# Tuning a Minibinder Against FapR

The target was the transcription factor FapR from Geobacillus kaustophilus.

Target sequence: MRKSKRERQRLLQETIRENPFITDEELAEKFSVSVQTIRLDRLELSIPELRERIKNVARQSFADKVRALPLEEVIGDIIDIEPDASAISIFDVKEEHVFRRTRIARGHHLFAQANSLAVAVIHDELALTAKATIRFVRQVKEGERVVAKAKVTGKTAHGRTIVEVNSYVGQELVFSGTFEMYRSNIEKKDGDSNEYRG

Starting binder: HKKIRKTATVKLKVKDGALFSPIVFDFIAKYGDPEKNPFKGLYLTEVKAWPEDDILTIILTNQ

This is the structural model for those sequences.
Amino acid sequence: MRKSKRERQRLLQETIRENPFITDEELAEKFSVSVQTIRLDRLELSIPELRERIKNVARQSFADKVRALPLEEVIGDIIDIEPDASAISIFDVKEEHVFRRTRIARGHHLFAQANSLAVAVIHDELALTAKATIRFVRQVKEGERVVAKAKVTGKTAHGRTIVEVNSYVGQELVFSGTFEMYRSNIEKKDGDSNEYRG
Amino acid sequence: HKKIRKTATVKLKVKDGALFSPIVFDFIAKYGDPEKNPFKGLYLTEVKAWPEDDILTIILTNQ
């Protein structure tokens, strides 16, 4: 049975919401229309193509996994935070964090502290790291306290937030990173008419 | 007053849709571990994780 265009488009939206991976060919078979008709329906409804829908599902699944993974937990203790501006955390290097013979901190703990602070400073519960450029400036040893200082420094041309994290033992720089962060609202353009707030 | 600087650069293509943090963590854990690192006498100094370009670059140096 053929449905009106309005009814077909309503059911199309619901079908794609329930199964984001459904192809235009499968939809054409389901609704007994041509593939071209399905493509025109998607265009009118602003429904993205399959590849983009797959990316959106993966991004959502990554956010859920990131919350469950140790790397996405805040490493250390946040001692100061101004949302979307700056944050400071401290991380005390203990026996469990070092290579046994050298007592040098495993580098991934420094990365995890910095990355989790970059996520935390973004005032968005679904913030995710998109890119990182990091340097291990000096080895850190058991017993040292690492102070990570995150600062939001701007936005990229694509609207990602740039967070610089510099980590110190005393006054000595030990780690540096620049993190580009996704926000859950990057597709939302409500702020396009507003001034940049850096 | 310095020895000749030696570096190793590892570039990896990352599969489309790969998770950022677990991949970066795993590479830091591998190349930062003296027992697992295949580049003897070199130490992990930089990581550039640009997964949108399907590239992860790791730099190891003797200084």
């Amino acid at each position: 049975m053929r449905k009106s265009k309005r009814e077909r488009q309503r059911l199309l939206q619901e079908t794609i919401r329930e199964n984001p991976f459904i192809t235009d060919e499968e939809l054409a078979e389901k609704f007994s229309v041509s593939v071209q008709t399905i493509r025109l329906d998607r265009l009118e409804l602003s429904i993205p193509e399959l590849r983009e829908r797959i990316k959106n599902v993966a991004r959502q699944s990554f956010a859920d996994k990131v919350r469950a993974l140790p790397l996405e937990e805040v490493i250390g203790d946040i001692i100061d935070i101004e949302p979307d501006a700056s944050a400071i955390s401290i991380f005390d290097v203990k026996e469990e964090h070092v290579f046994r013979r050298t007592r040098i901190a495993r580098g991934h703990h420094l990365f995890a502290q910095a990355n989790s602070l970059a996520v935390a400073v973004i005032h968005d519960e679904l913030a995710l790291t998109a890119k990182a450029t990091i340097r291990f400036v000096r080895q850190v040893k058991e017993g040292e306290r690492v102070v990570a200082k995150a600062k939001v420094t701007g936005k990229t041309a694509h609207g990602r937030t740039i967070v610089e994290v510099n980590s110190y033992v005393g006054q000595e720089l030990v780690f540096s990173g620049t993190f580009e962060m996704y926000r859950s609202n990057i597709e939302k353009k409500d702020g396009d008419s507003n001034e940049y707030r850096g | 007053h310095k020895k000749i600087r030696k570096t190793a650069t590892v570039k990896l293509k990352v599969k489309d849709g790969a998770l950022f943090s677990p991949i970066v963590f795993d590479f830091i854990a591998k190349y930062g571990d003296p027992e697992k690192n295949p580049f003897k006498g070199l130490y992990l100094t930089e990581v550039k994780a640009w997964p949108e370009d399907d590239i992860l670059t790791i730099i190891l140096t003797n200084q």

Every structure described here, and every gain, loss or lack of change in binding, was computed rather than measured.

## The binder's helix

The first step, Gly17 to Leu in the binder's helix, was predicted to be highly beneficial for binding relative to the starting design. Glycine had made no steady contact, whereas leucine rested against the target's Leu128, Ala130 and Tyr182. Covering this largely nonpolar patch probably helped, and replacing flexible glycine may also have steadied the helix. This design became the incumbent, the best so far and the base for further mutations.

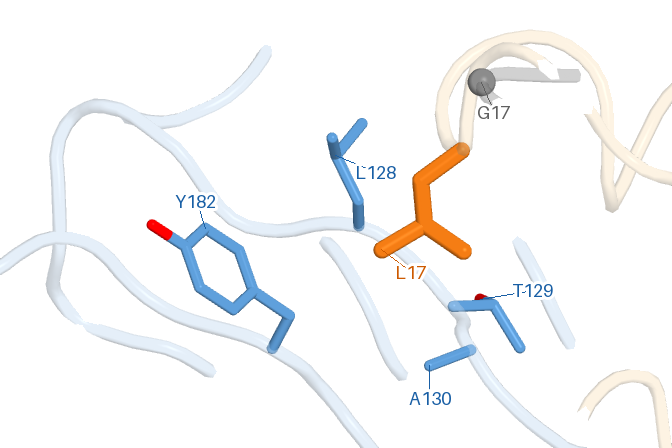
Gly17 to Leu beside target Leu128, Ala130 and Tyr182, with the old residue in gray, the new one in orange and the target's residues in blue. Throughout, dashed lines are the polar contacts of just the one model drawn; the discussion ignores those that don't recur across predictions.

In comparison to the incumbent, the binder carrying the helix mutations Ala18 to Met and Phe20 to Trp showed a predicted loss of affinity. Met18 made fuller contact with target Leu128. Trp20 kept phenylalanine's place along target Thr129 to Ala132, reached Phe111 and hydrogen-bonded to the backbone of Ala130. However, the binder's Leu17 lost target Leu128 and Tyr182, suggesting that the added bulk displaced a useful neighbour. Neither mutation could be blamed alone, and both were dropped.

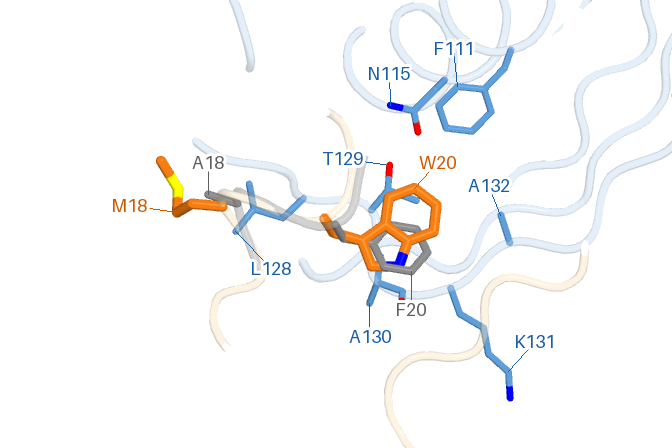
Ala18 to Met and Phe20 to Trp, with target Phe111, Asn115 and Leu128 through Ala132.

The next step evaluated Ala29 to Glu, farther along the helix, and the result was modelled to bind about as tightly as the incumbent. Alanine had sat against target His108, while glutamate only grazed His108 and Arg106. The new negative charge formed no salt bridge with that arginine, and Ala29 stayed.

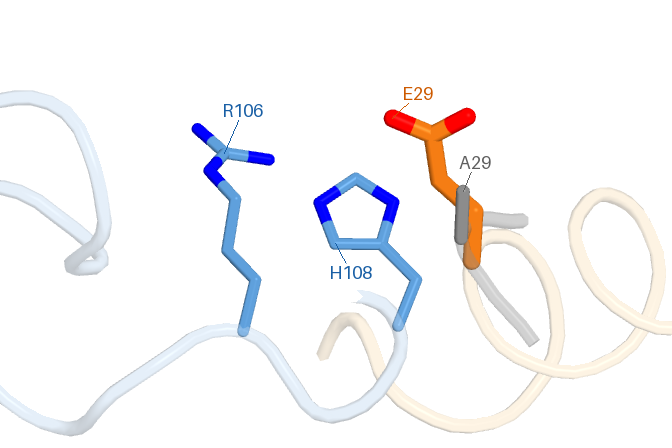
Ala29 to Glu near target Arg106 and His108.

## The pairing strand and the helix beside it

With Trp50 to Glu, in the binder's second strand, predicted binding weakened slightly. Tryptophan had lain against target Lys131 and hydrogen-bonded to Thr133. Glutamate still touched the lysine but formed no salt bridge, and the hydrogen bond disappeared, which may account for the small cost. Trp50 was retained.

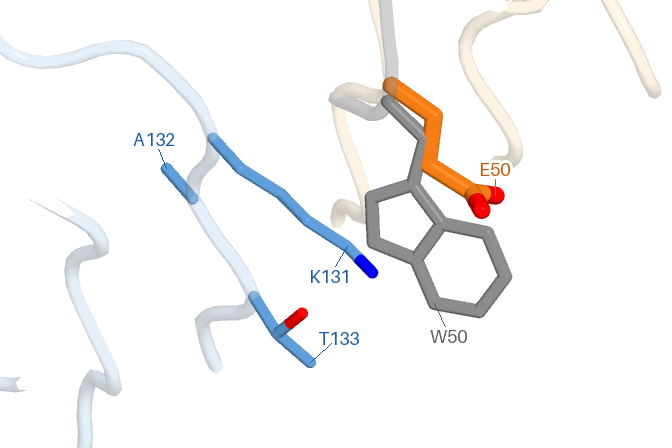
Trp50 to Glu opposite target Lys131, Ala132 and Thr133.

For Lys6 to Arg in the first strand, together with Ala29 to Lys in the helix, the computed consequence was that binding held. Position 6 had no lasting target contact with either side chain, and Lys29 leaned on target His108 as alanine had. Neither mutation was carried forward.

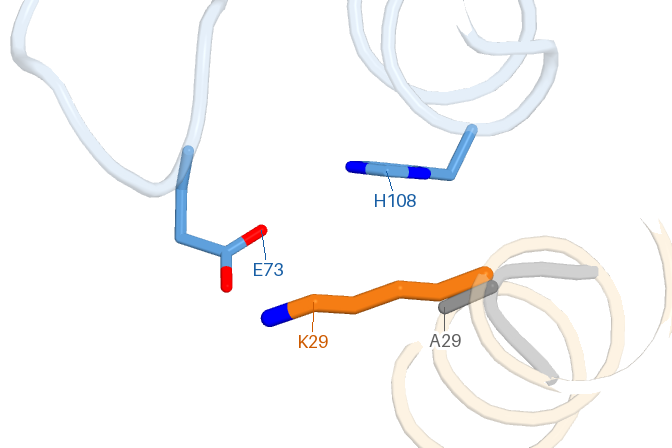
Ala29 to Lys, with target Glu73 and His108.

Next came Phe25 to His, in the helix, and predicted affinity was maintained. The smaller, more polar ring still met target His108 and Phe111, though it gave up Ala112. A fully nonpolar ring therefore seemed unnecessary here. The incumbent was unchanged.

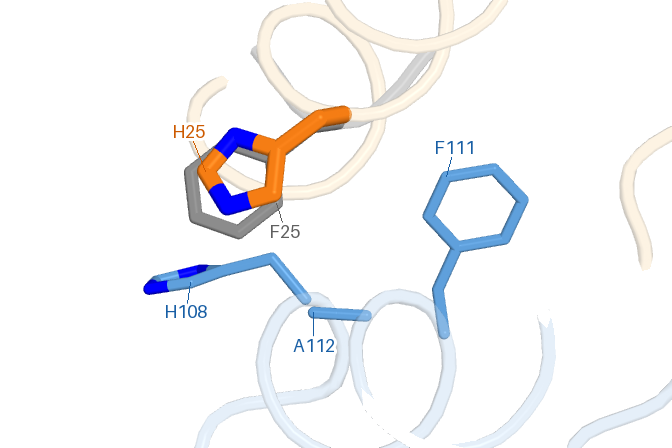
Phe25 to His against target His108, Phe111 and Ala112.

Leu44 to Ile, in the second strand, was predicted to be neutral for binding relative to the incumbent. Both isomers nestled against target Phe136, whose ring apparently accepted either branching pattern in a nonpolar partner. Leu44 remained.

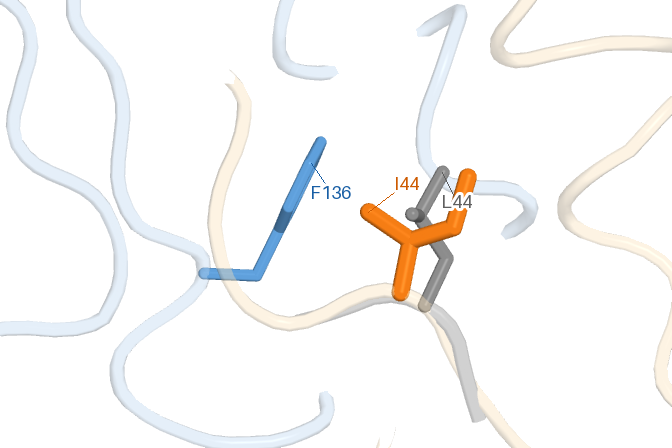
Leu44 to Ile next to target Phe136.

Compared with the incumbent, the binder carrying Val24 to Met in the helix lost affinity in the prediction. Both side chains touched target Phe111, but with methionine present the binder's Phe25 lost its own contact with that ring. The longer, more flexible chain may have crowded a site that suited compact valine, and it was discarded.

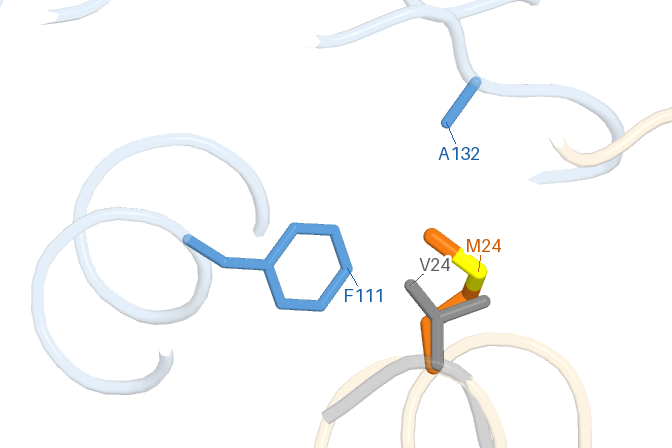
Val24 to Met, with target Phe111 and Ala132.

Thr45 to Gln and Lys48 to Asn, both in the second strand, were evaluated together and gave a binder expected to be about as tight as the incumbent. Position 45 kept its backbone hydrogen bond to the backbone of target Phe136, a kind of pairing that depends little on the side chain. Lys48 had only brushed target Ala132 and Thr133, and asparagine did the same while also skimming Ile134. Neither was adopted.

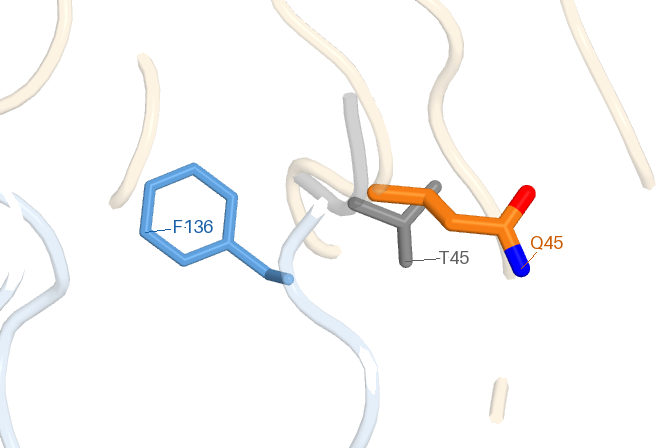
Thr45 to Gln alongside target Phe136.

## Helix and strand positions around the interface

With Leu17 to Lys, in the helix, predicted binding improved. Lysine kept the contact with target Tyr182 but left Leu128 and Ala130, while the binder's Ala18 settled against target Leu128. Lysine can lay its hydrocarbon stem on an aromatic ring and keep its charged tip in water, which may have suited this site. The contacts did not fully explain the gain, since binder Trp50 lost its hydrogen bond to target Thr133 and binder Glu52 its salt bridge to target Arg160. The Lys17 design became the incumbent.

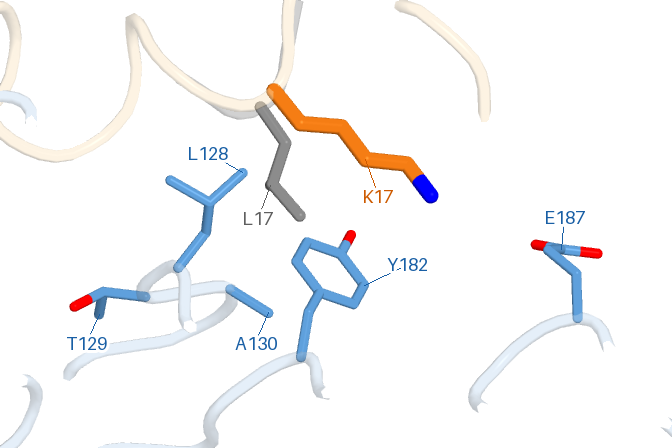
Leu17 to Lys among target Leu128, Ala130, Tyr182 and Glu187.

When Phe25 to His was combined with Trp50 to Glu, the computed consequence was far worse binding. His25 kept phenylalanine's partners, and Glu50 even formed a salt bridge with target Lys131. Yet the whole binder shifted, and its Lys17, Ala18 and Phe20 parted from target Tyr182, Leu128 and Thr129, respectively. Singly, in the Leu17 design, these mutations had cost little or nothing, so the damage may have come from combining them or from the new background. The pair was rejected.

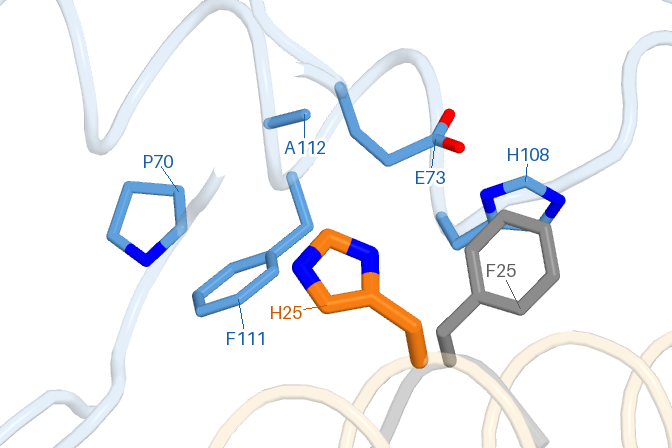
Phe25 to His, with target Pro70, Glu73, His108, Phe111 and Ala112.

The following step brought Phe20 to Tyr and Ser21 to Thr into the helix, and predicted affinity worsened sharply. Phe20 had lain along target Thr129 to Ala132, and Ser21 had hydrogen-bonded to target Asn115. The mutant could not be placed reliably on the target, so its contacts were unknown. An added hydroxyl or methyl group may have been hard to accommodate, but the two effects could not be separated. The incumbent stood.

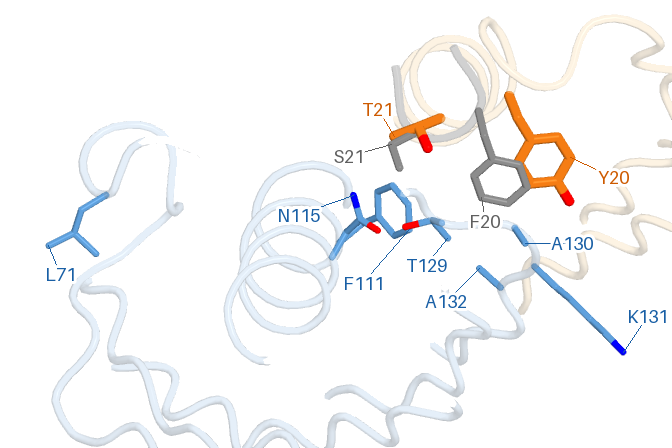
Phe20 to Tyr and Ser21 to Thr, with target Phe111, Asn115 and Thr129 through Ala132.

Phe25 to His, paired with Tyr43 to Trp in the second strand, was predicted to be slightly beneficial relative to the incumbent. His25 held target His108 and Phe111 but released Ala112, and Trp43 kept tyrosine's contact with target Gln139 but not with Ile104. These contacts offered no clear reason for the gain, and neither mutation was tried alone alongside Lys17. Both passed into the new incumbent.

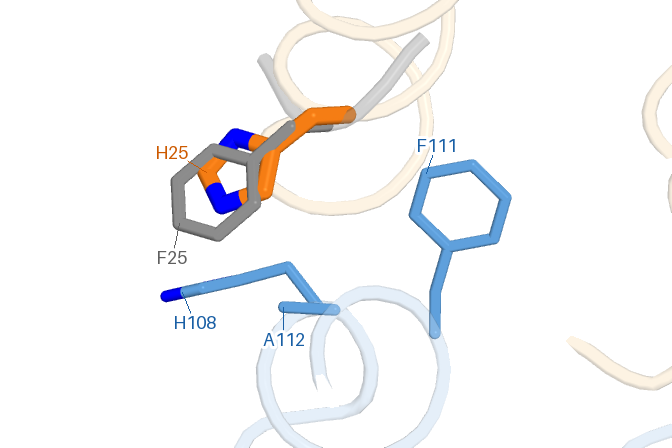
Phe25 to His facing target His108, Phe111 and Ala112.

In comparison to that incumbent, the binder carrying the helix mutations Ala18 to Ser and Ala29 to Glu showed essentially no change in predicted affinity. Serine met target Leu128 more fully than alanine had, and Glu29 took over alanine's contact with target His108. Both sites appeared to tolerate polar side chains, but neither mutation was kept.

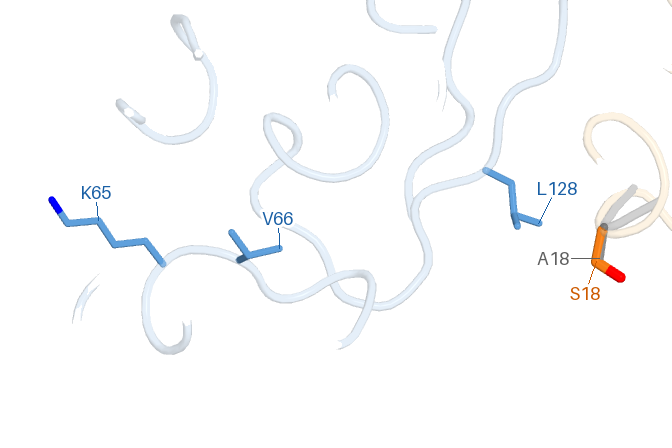
Ala18 to Ser near target Lys65, Val66 and Leu128.

## The interface as a whole

The best design overall carried Gly17 to Lys, Phe25 to His and Tyr43 to Trp. It was predicted to bind far better than the start, with a confidently modelled interface.

Final binder: HKKIRKTATVKLKVKDKALFSPIVHDFIAKYGDPEKNPFKGLWLTEVKAWPEDDILTIILTNQ

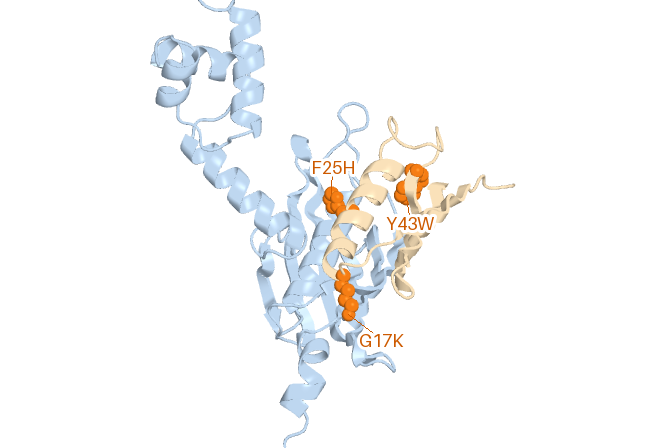
The final complex, with the target in pale blue, the binder in pale orange and the side chains that differ from the start as orange spheres.

The predictions favored a binder that joined strand pairing to a closely fitted helix. In the binder's strand, positions 45, 47 and 49 made backbone hydrogen bonds to target Phe136, Ile134 and Ala132. Leucine or isoleucine served at 44, an aromatic ring at 43 met target Gln139, and tryptophan was slightly preferred to glutamate at 50.

In the binder's helix, the clearest preference was for a side chain at 17 long enough to reach target Tyr182, with lysine ahead of leucine and leucine far ahead of glycine. The favored design also kept Phe20 along the target's strand and Ser21 bonded to target Asn115, with compact Val24, a ring at 25 and nonpolar Ile28 gathered around target Phe111. Position 29 accepted alanine or either charge.

The predictions argued against methionine at 24, against enlarging position 20 together with 18 or 21, and against combining His25 with Glu50. A new local contact was no assurance of better predicted binding when established helix contacts were lost along the way.